# Antibody Fv variants against the antitoxin Xre/MbcA/ParS-like toxin-binding domain-containing protein

Target sequence: MTAINTASDPITQVHRQAVAAPLTEVAGLLQEVLSRRLTAFIAGVKDGKTVSRWANGEVTEIREHETEQRLRTAYEIAQLLLLHDSPQTVKAWFIGLNPQLDDRSPAEVIREGQLREALAAARAFVVGG

Starting Fv, with heavy (HC) and light (LC) chains each numbered sequentially: VH: QVQLQESGPGLVKPSETLSLTCTVSGFSISIRFWHWVRQAPGKGLEWLGVINSFGFREYNTPFTSRLTISVDTSKNQFSLKLSSVTAADTAVYYCARKEKRVFGHWGQGTLVTVSS VL: EIVLTQSPDFQSVTPKEKVTITCRASQSVSSYLHWYQQKPDQSPKLLIKHASTLESGIPSRFSGSGSGTDFTLTINSLEAEDAATYYCQQSSSMPLTFGQGTKLEIK

Co-folded model of the target and the binder:
Amino acid sequence: MTAINTASDPITQVHRQAVAAPLTEVAGLLQEVLSRRLTAFIAGVKDGKTVSRWANGEVTEIREHETEQRLRTAYEIAQLLLLHDSPQTVKAWFIGLNPQLDDRSPAEVIREGQLREALAAARAFVVGG
Amino acid sequence: QVQLQESGPGLVKPSETLSLTCTVSGFSISIRFWHWVRQAPGKGLEWLGVINSFGFREYNTPFTSRLTISVDTSKNQFSLKLSSVTAADTAVYYCARKEKRVFGHWGQGTLVTVSS
Amino acid sequence: EIVLTQSPDFQSVTPKEKVTITCRASQSVSSYLHWYQQKPDQSPKLLIKHASTLESGIPSRFSGSGSGTDFTLTINSLEAEDAATYYCQQSSSMPLTFGQGTKLEIK
Repeated sequence: MTAINTASDPITQVHRQAVAAPLTEVAGLLQEVLSRRLTAFIAGVKDGKTVSRWANGEVTEIREHETEQRLRTAYEIAQLLLLHDSPQTVKAWFIGLNPQLDDRSPAEVIREGQLREALAAARAFVVGG
Repeated sequence: QVQLQESGPGLVKPSETLSLTCTVSGFSISIRFWHWVRQAPGKGLEWLGVINSFGFREYNTPFTSRLTISVDTSKNQFSLKLSSVTAADTAVYYCARKEKRVFGHWGQGTLVTVSS
Repeated sequence: EIVLTQSPDFQSVTPKEKVTITCRASQSVSSYLHWYQQKPDQSPKLLIKHASTLESGIPSRFSGSGSGTDFTLTINSLEAEDAATYYCQQSSSMPLTFGQGTKLEIK
């Protein structure tokens, strides 16, 4: 029986969680691993108070589709990297110069809306690294 | 329109610290990577190092013990300090923004002379 | 560290002639090789990015070619305003490095 491996594939499970997780969990993890300031930057919001309101449940939905997509993509990547790496390594990956991303950081690539490219770089890091 | 402008003393005594600031206008320093490059009179371009606003830094190997690059997001500025200077550090110093592997925006450069 | 060696160091050329400048990398830089023009008392100006892509606003007489370790900048009908120093630069790996430069003068 191979259904367990296909249904329990870590990449697929992380993706499903990123789609379904409540905003409090998404923002909570990101501010803990990346900081409020970096999370706000990635999402494209003005300051960390917005992130805190998401994490605390004071705001239960994000009106702008692009903001939510950036946030959930960052969450998916963070969860994927946390499977085998420390929070410190995950944050370093988000801010560091990435040759696969034309020497941009994954954080700025997500902020710019190039979500597929950021995910591809994260998956390559997990597989190759 | 993105503009970069170097500022700082044009004359520094040997053994002292060279200190320069790059002021960025028309673009947030919180985005992209920010570099220092220098050029000794009559010589080629030499990359010194890079910083971003979230803690990434790299310095060219000969400078790792003497060079500090820092960022001040509240002023939209980044700075260079090079300690223990000699005449060999006399150069035009450029700040530059890197985007997609290339230096697309440069300051106009400032000459720093190391002399007694 | 990737060393970039340009050839020639200096060339005196007649207007309207074709000029070829080469850049050799000490190891492969793939296509992450860029060309800059620098006139006296000016900052460098990007000409060619990623080996062969002409930067917006640069005249079409400039072209670049190559990959891996061997790269060429070509000026296909030199004009007087092209008198300058030309630098290749690699962005394949840190530290970022420049070639030593090629100075072009008009005869």

Every structure here is predicted, and every binding outcome is inferred from those predictions rather than measured.

## Contacts with target Phe41, Arg37 and Arg104

Trial 1 puts glycine in place of HC Ile31, and predicted affinity falls sharply. In the parent, meaning the best design so far, this CDR-H1 isoleucine rests against target Phe41. Glycine has no side chain to cover that ring, which may be why the variant cannot be placed reliably on the target.

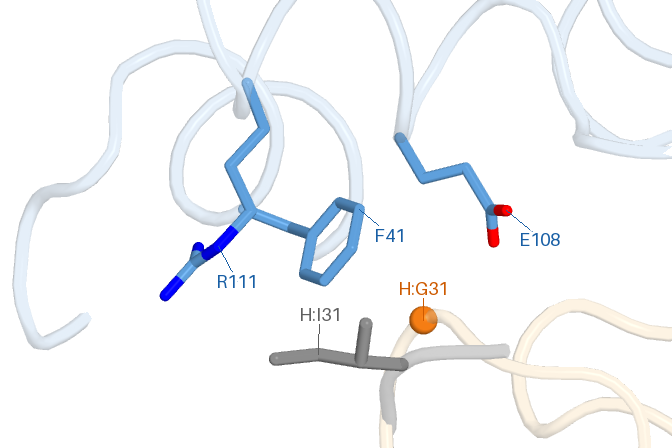
Glycine in place of HC Ile31 is overlaid on the parent's pose near target Phe41, Glu108 and Arg111, with the old residue gray, the new one orange and the target's residues blue. In every panel, a dashed line is a polar contact in that particular model; the text goes by what most predictions agree on, which may be fewer bonds.

Trial 2 combines glycine in place of HC Ile31, glycine in place of HC Lys100 and alanine in place of LC Leu96. Predicted binding is much weaker. The first two substitutions remove side chains that meet target Phe41, Asp102 and Arg104, whereas LC Leu96 has no consistent target contact. No dependable complex emerges, and the three effects cannot be separated.

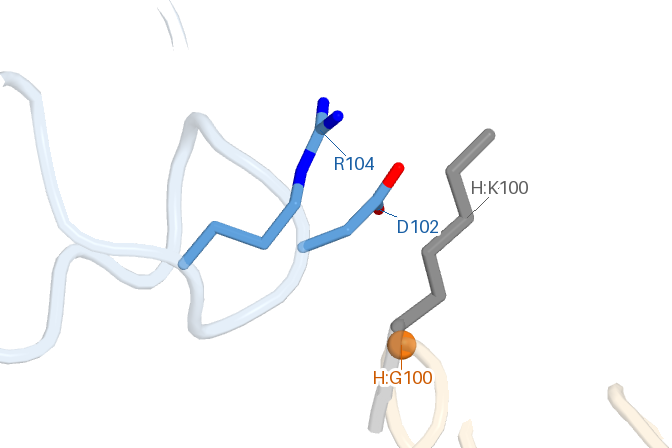
Glycine in place of HC Lys100 is overlaid on the parent's pose beside target Asp102 and Arg104.

With aspartate in place of HC Ser53 in trial 3, computed binding goes down steeply. The CDR-H2 serine forms a backbone hydrogen bond to target Arg37. An acid might be expected to suit that arginine, but the variant has no well-defined binding mode, and the contacts do not explain the loss.

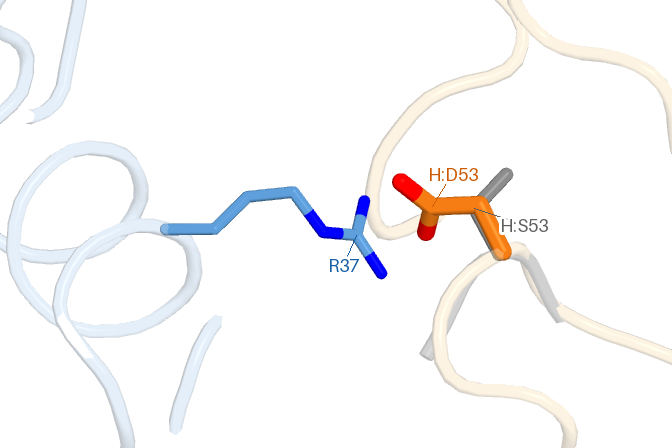
Aspartate in place of HC Ser53 is shown on the parent's pose with target Arg37.

Trial 4 tests glycine in place of HC Lys100 alone, and predicted affinity is far lower. This CDR-H3 lysine lies against target Asp102 and Arg104, despite sharing the arginine's positive charge. With glycine, the Fv's placement is uncertain. Lost packing or a more flexible loop probably outweighs any relief from repulsion.

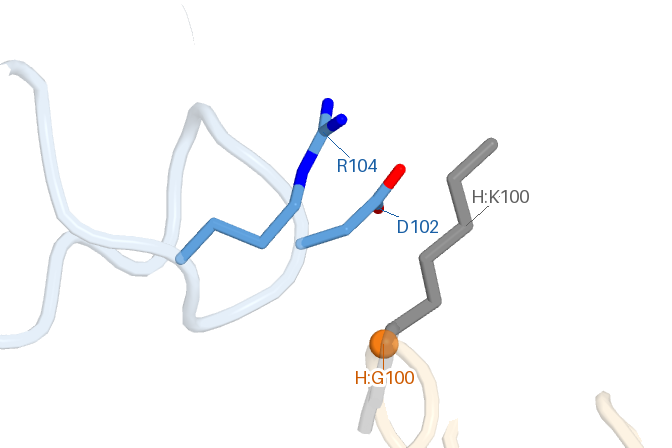
Glycine in place of HC Lys100 is superimposed on the parent's pose, with target Asp102 and Arg104 drawn.

## CDR-H2 and target Ile95 to Leu97

Trial 5 introduces arginine in place of HC Ile31, glutamate in place of HC Phe56 and arginine in place of LC Ser91. The modelled interface deteriorates severely. In the parent, HC Ile31 meets target Phe41, HC Phe56 covers target Gly96 and Leu97, and LC Ser91 grazes target Asp103. The variant yields no reliable complex. Charges at two nonpolar contacts are plausibly costly, although no single substitution can be blamed.

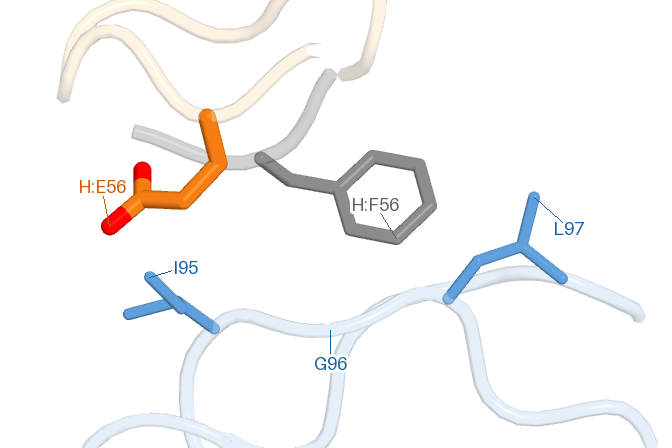
Glutamate in place of HC Phe56 is overlaid on the parent's pose near target Ile95, Gly96 and Leu97.

Tryptophan in place of HC Gly55, in trial 6, makes predicted binding much weaker. The glycine only brushes target Ile95, and the variant has no clear docking position. The large indole may not fit here, or the loop may need a backbone shape that favors glycine.

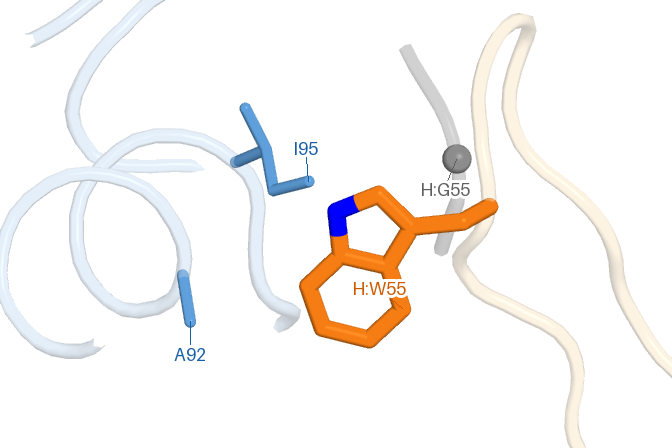
Tryptophan in place of HC Gly55 is shown on the parent's pose with target Ala92 and Ile95.

Trial 7 puts tyrosine in place of HC Phe56, and predicted affinity rises. The ring keeps its contacts with target Gly96 and Leu97 and now also reaches Ile95. Elsewhere, the close approach of like charges between HC Lys100 and target Arg104 disappears. Tyrosine seems to preserve the aromatic fit while covering more of this stretch, and the variant becomes the parent.

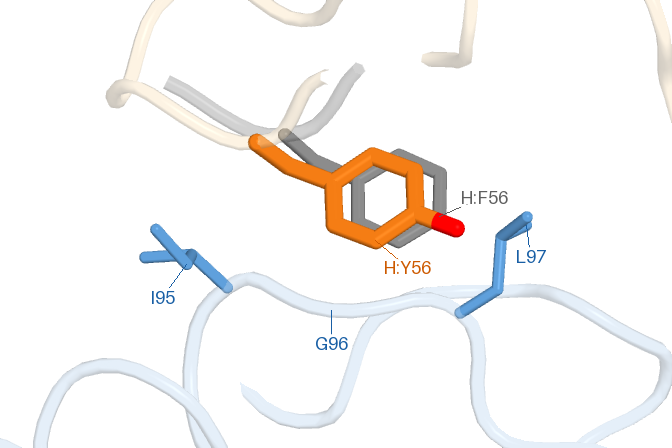
Tyrosine in place of HC Phe56 is shown with target Ile95, Gly96 and Leu97.

## CDR-H3 and target Asp103

In trial 8, with arginine in place of HC Lys98, the modelled interface improves. Both residues form a salt bridge with target Asp103, and the new contacts appear nearby. HC Lys100 settles against target Arg104, HC Arg101 gains a salt bridge with target Asp102, and LC Met94 meets target Leu97. The broader guanidinium group may hold the same acid in a geometry that seats its neighbors better. HC Arg98 is carried forward with HC Tyr56.

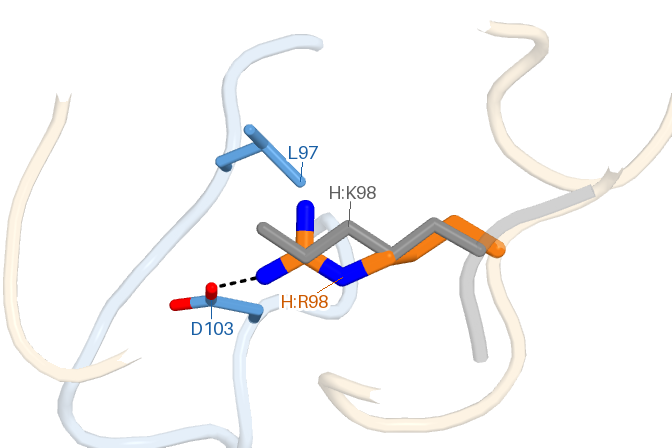
Arginine in place of HC Lys98 is shown with target Leu97 and Asp103.

## The CDR-H1 and CDR-H2 surface

Trial 9 repeats glycine in place of HC Ile31 on the updated parent, and computed binding again goes down sharply. The side chain that meets target Phe41 is gone, and no trustworthy complex is predicted. HC Tyr56 and Arg98 evidently do not compensate.

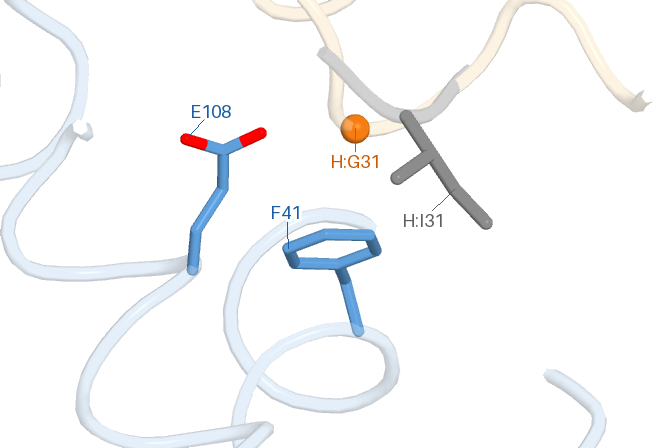
Glycine in place of HC Ile31 is overlaid on the parent's pose near target Phe41 and Glu108.

Trial 10 combines aspartate in place of HC Ser53, phenylalanine in place of HC Tyr56 and glycine in place of HC Lys100. Predicted affinity is far lower. The parent's residues contact target Arg37, the Ile95 to Leu97 stretch and Arg104, respectively, while the variant's pose is unresolved. The result agrees with the earlier single substitutions, which favor the parent's residue at each position.

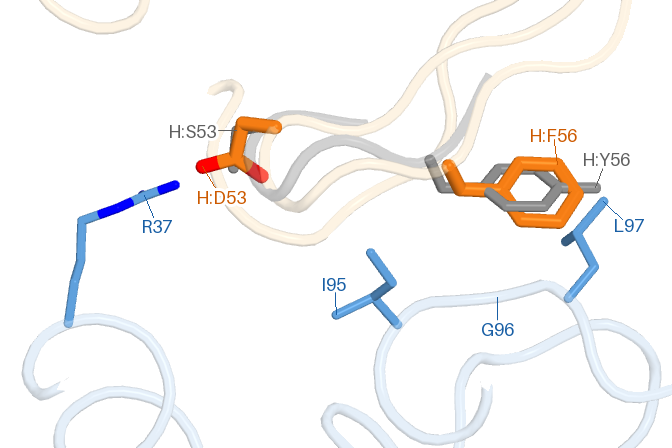
Phenylalanine in place of HC Tyr56 and aspartate in place of HC Ser53 are shown on the parent's pose with target Arg37, Ile95, Gly96 and Leu97.

Trial 11 applies only aspartate in place of HC Ser53, and predicted binding is much weaker. A salt bridge with target Arg37 replaces the backbone hydrogen bond, but the pose shifts. HC Arg32 loses its backbone hydrogen bond to target Glu108, HC Tyr56 leaves target Ile95, and HC Arg101 loses its salt bridge with target Asp102. In this parent, the new charge pair apparently costs more elsewhere than it contributes locally.

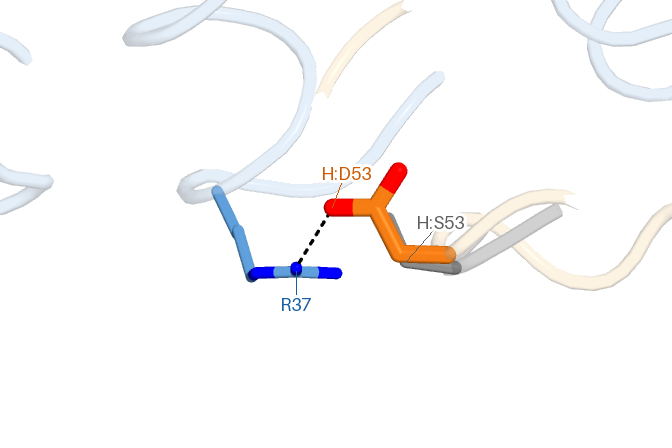
Aspartate in place of HC Ser53 is shown with target Arg37.

Trial 12 brings tyrosine in place of HC Arg32, phenylalanine in place of HC Tyr56 and glutamine in place of HC Arg57. Predicted affinity falls. HC Tyr32 retains the backbone hydrogen bond to target Glu108 and leans on target Arg104, but the salt bridge with target Glu112 is lost. HC Phe56 touches the same residues as the tyrosine, and HC position 57 has no steady contact in either form. The missing charge pair and the reversal of trial 7 may both contribute.

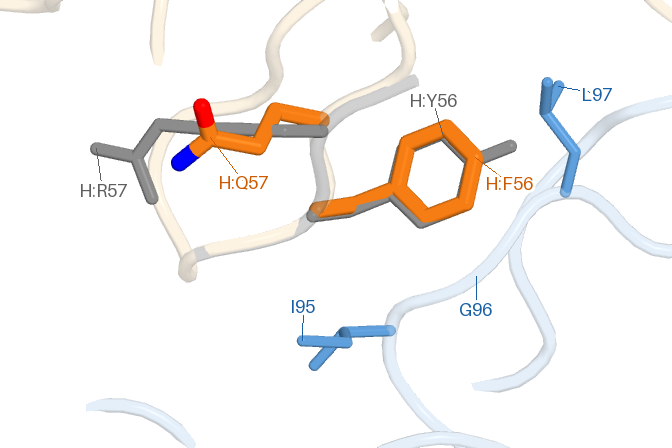
Phenylalanine in place of HC Tyr56 and glutamine in place of HC Arg57 are shown with target Ile95, Gly96 and Leu97.

In trial 13, with lysine in place of HC Arg32, methionine in place of HC Asn52 and valine in place of HC Phe54, the modelled interface deteriorates greatly. In the parent, HC Arg32 engages target Glu108 and Glu112, and HC Asn52 hydrogen-bonds to the backbone of target Ile95. HC Phe54 nestles among target Arg37, Leu38, Phe41 and Ile95. Methionine lacks the amide and valine fills less space than the ring, but without a reliable pose or separate tests the cause remains open.

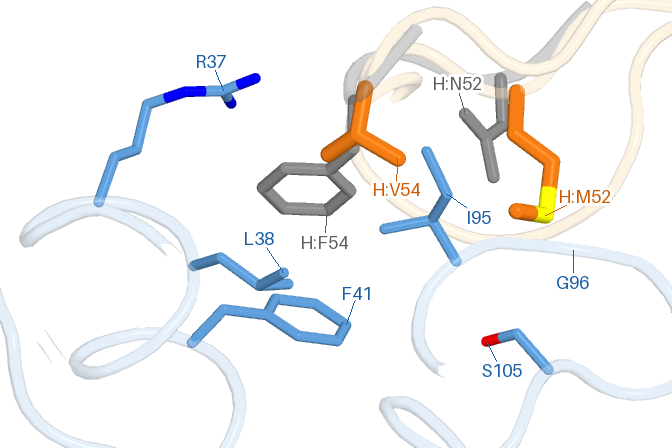
Valine in place of HC Phe54 and methionine in place of HC Asn52 are overlaid on the parent's pose with target Arg37, Leu38, Phe41, Ile95, Gly96 and Ser105.

Trial 14 puts tyrosine in place of HC Phe33, and predicted affinity falls steeply. The phenylalanine sits against target Leu97, Arg104 and Ser105, and the variant cannot be docked with confidence. Unlike HC position 56, this site may offer neither room nor a partner for an added hydroxyl.

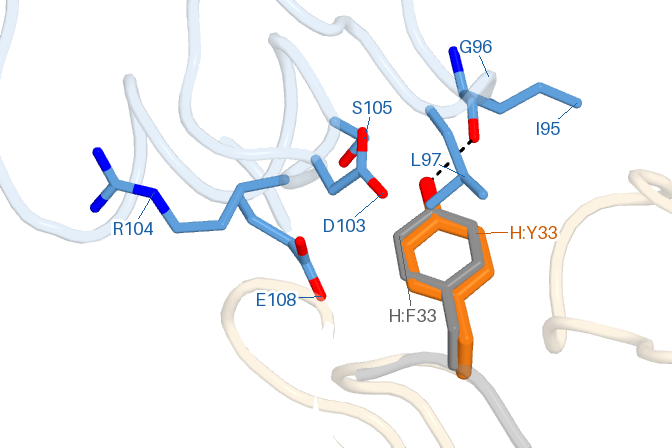
Tyrosine in place of HC Phe33 is shown amid target residues including Leu97, Arg104 and Ser105.

With valine in place of HC Tyr56 in trial 15, computed binding goes down by a wide margin. The tyrosine spans target Ile95, Gly96 and Leu97, whereas the variant has no settled pose. A short, branched side chain probably cannot cover this stretch as either aromatic ring does.

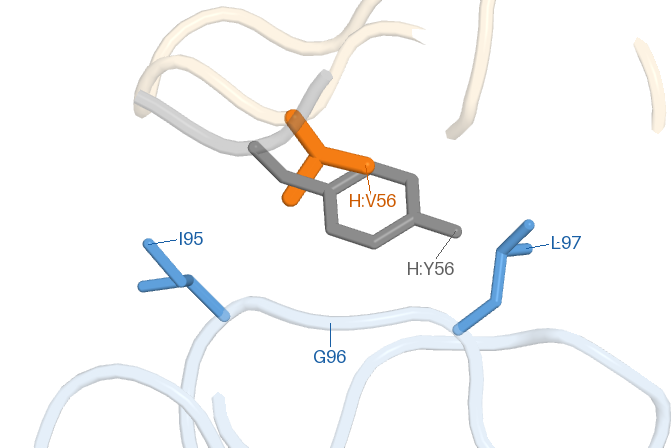
Valine in place of HC Tyr56 is shown with target Ile95, Gly96 and Leu97.

## Around target Arg37 and Phe41

Trial 16 combines glycine in place of HC Ile31, aspartate in place of HC Ser53 and lysine in place of HC Glu58. Predicted binding is stronger. HC Gly31 gives up the isoleucine's packing and only skims target Phe41, Ser105 and Glu108. HC Asp53 now makes both the backbone hydrogen bond and a salt bridge to target Arg37, while HC position 58 has no consistent contact before or after. HC Arg32 loses its backbone hydrogen bond to target Glu108 and approaches the like-charged target Arg111, and LC Met94 leaves target Leu97.

Alone, the glycine and the aspartate each lower predicted affinity sharply, so their effects depend on context. A smaller HC residue 31 might let the aspartate reach its partner without displacing the Fv, or the charge reversal at HC position 58 might act indirectly. Neither idea is tested separately, and all three substitutions pass into the parent.

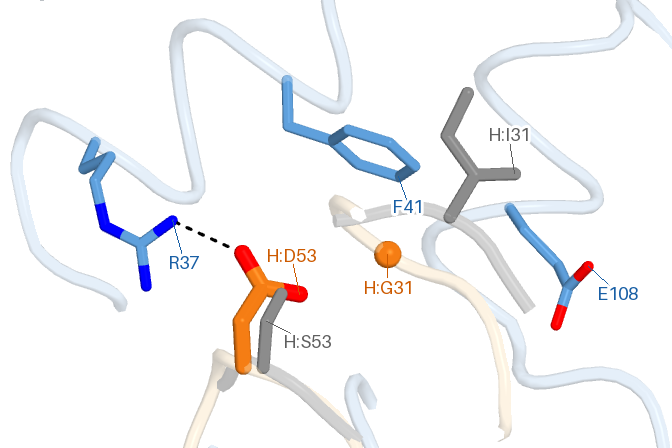
Glycine in place of HC Ile31 and aspartate in place of HC Ser53 are shown with target Arg37, Phe41 and Glu108.

Trial 17 puts glutamine in place of HC Asp53, and predicted affinity is much lower. The backbone hydrogen bond to target Arg37 survives, but the neutral amide cannot form the salt bridge. HC Arg32 moves away from target Arg111 and pairs with target Glu108, while HC Lys100 parts from target Arg104. This suggests that the short acidic side chain matters in this parent, which is retained.

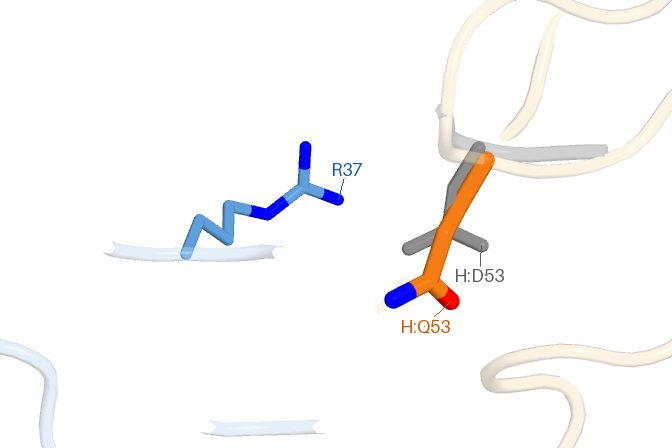
Glutamine in place of HC Asp53 is shown with target Arg37.

## The whole interface

The best design comes from trial 16, and its predicted affinity is far higher than that of the starting Fv. It carries HC Gly31, Asp53, Tyr56, Lys58 and Arg98, with the LC unchanged.

Final sequence: VH: QVQLQESGPGLVKPSETLSLTCTVSGFSISGRFWHWVRQAPGKGLEWLGVINDFGYRKYNTPFTSRLTISVDTSKNQFSLKLSSVTAADTAVYYCARREKRVFGHWGQGTLVTVSS VL: EIVLTQSPDFQSVTPKEKVTITCRASQSVSSYLHWYQQKPDQSPKLLIKHASTLESGIPSRFSGSGSGTDFTLTINSLEAEDAATYYCQQSSSMPLTFGQGTKLEIK

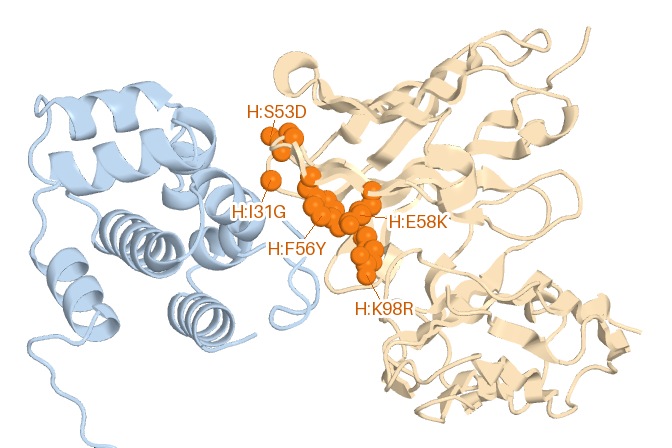
The final complex is shown with the target pale blue, the binder pale orange and the side chains that differ from the start as orange spheres.

The predictions favor an HC surface that combines aromatic packing with complementary charges. HC Phe54 sits among target Arg37, Leu38, Phe41 and Ile95, next to the HC Asn52 amide that bonds to the target backbone. HC position 56 favors a ring over target Ile95 to Leu97, preferably tyrosine, whereas HC position 33 favors phenylalanine over tyrosine. Target Asp102 and Asp103 suit the long, basic HC Arg98, Lys100 and Arg101, and target Glu112 pairs with HC Arg32. Aspartate at HC position 53 complements target Arg37, but is favored only in the design that also has HC Gly31 and Lys58.

The models disfavor tryptophan at HC position 55, valine at HC position 56 and glycine at HC position 100. They also disfavor introducing HC Gly31 or Asp53 alone, and suggest that a new salt bridge helps only when the rest of the interface stays largely in place.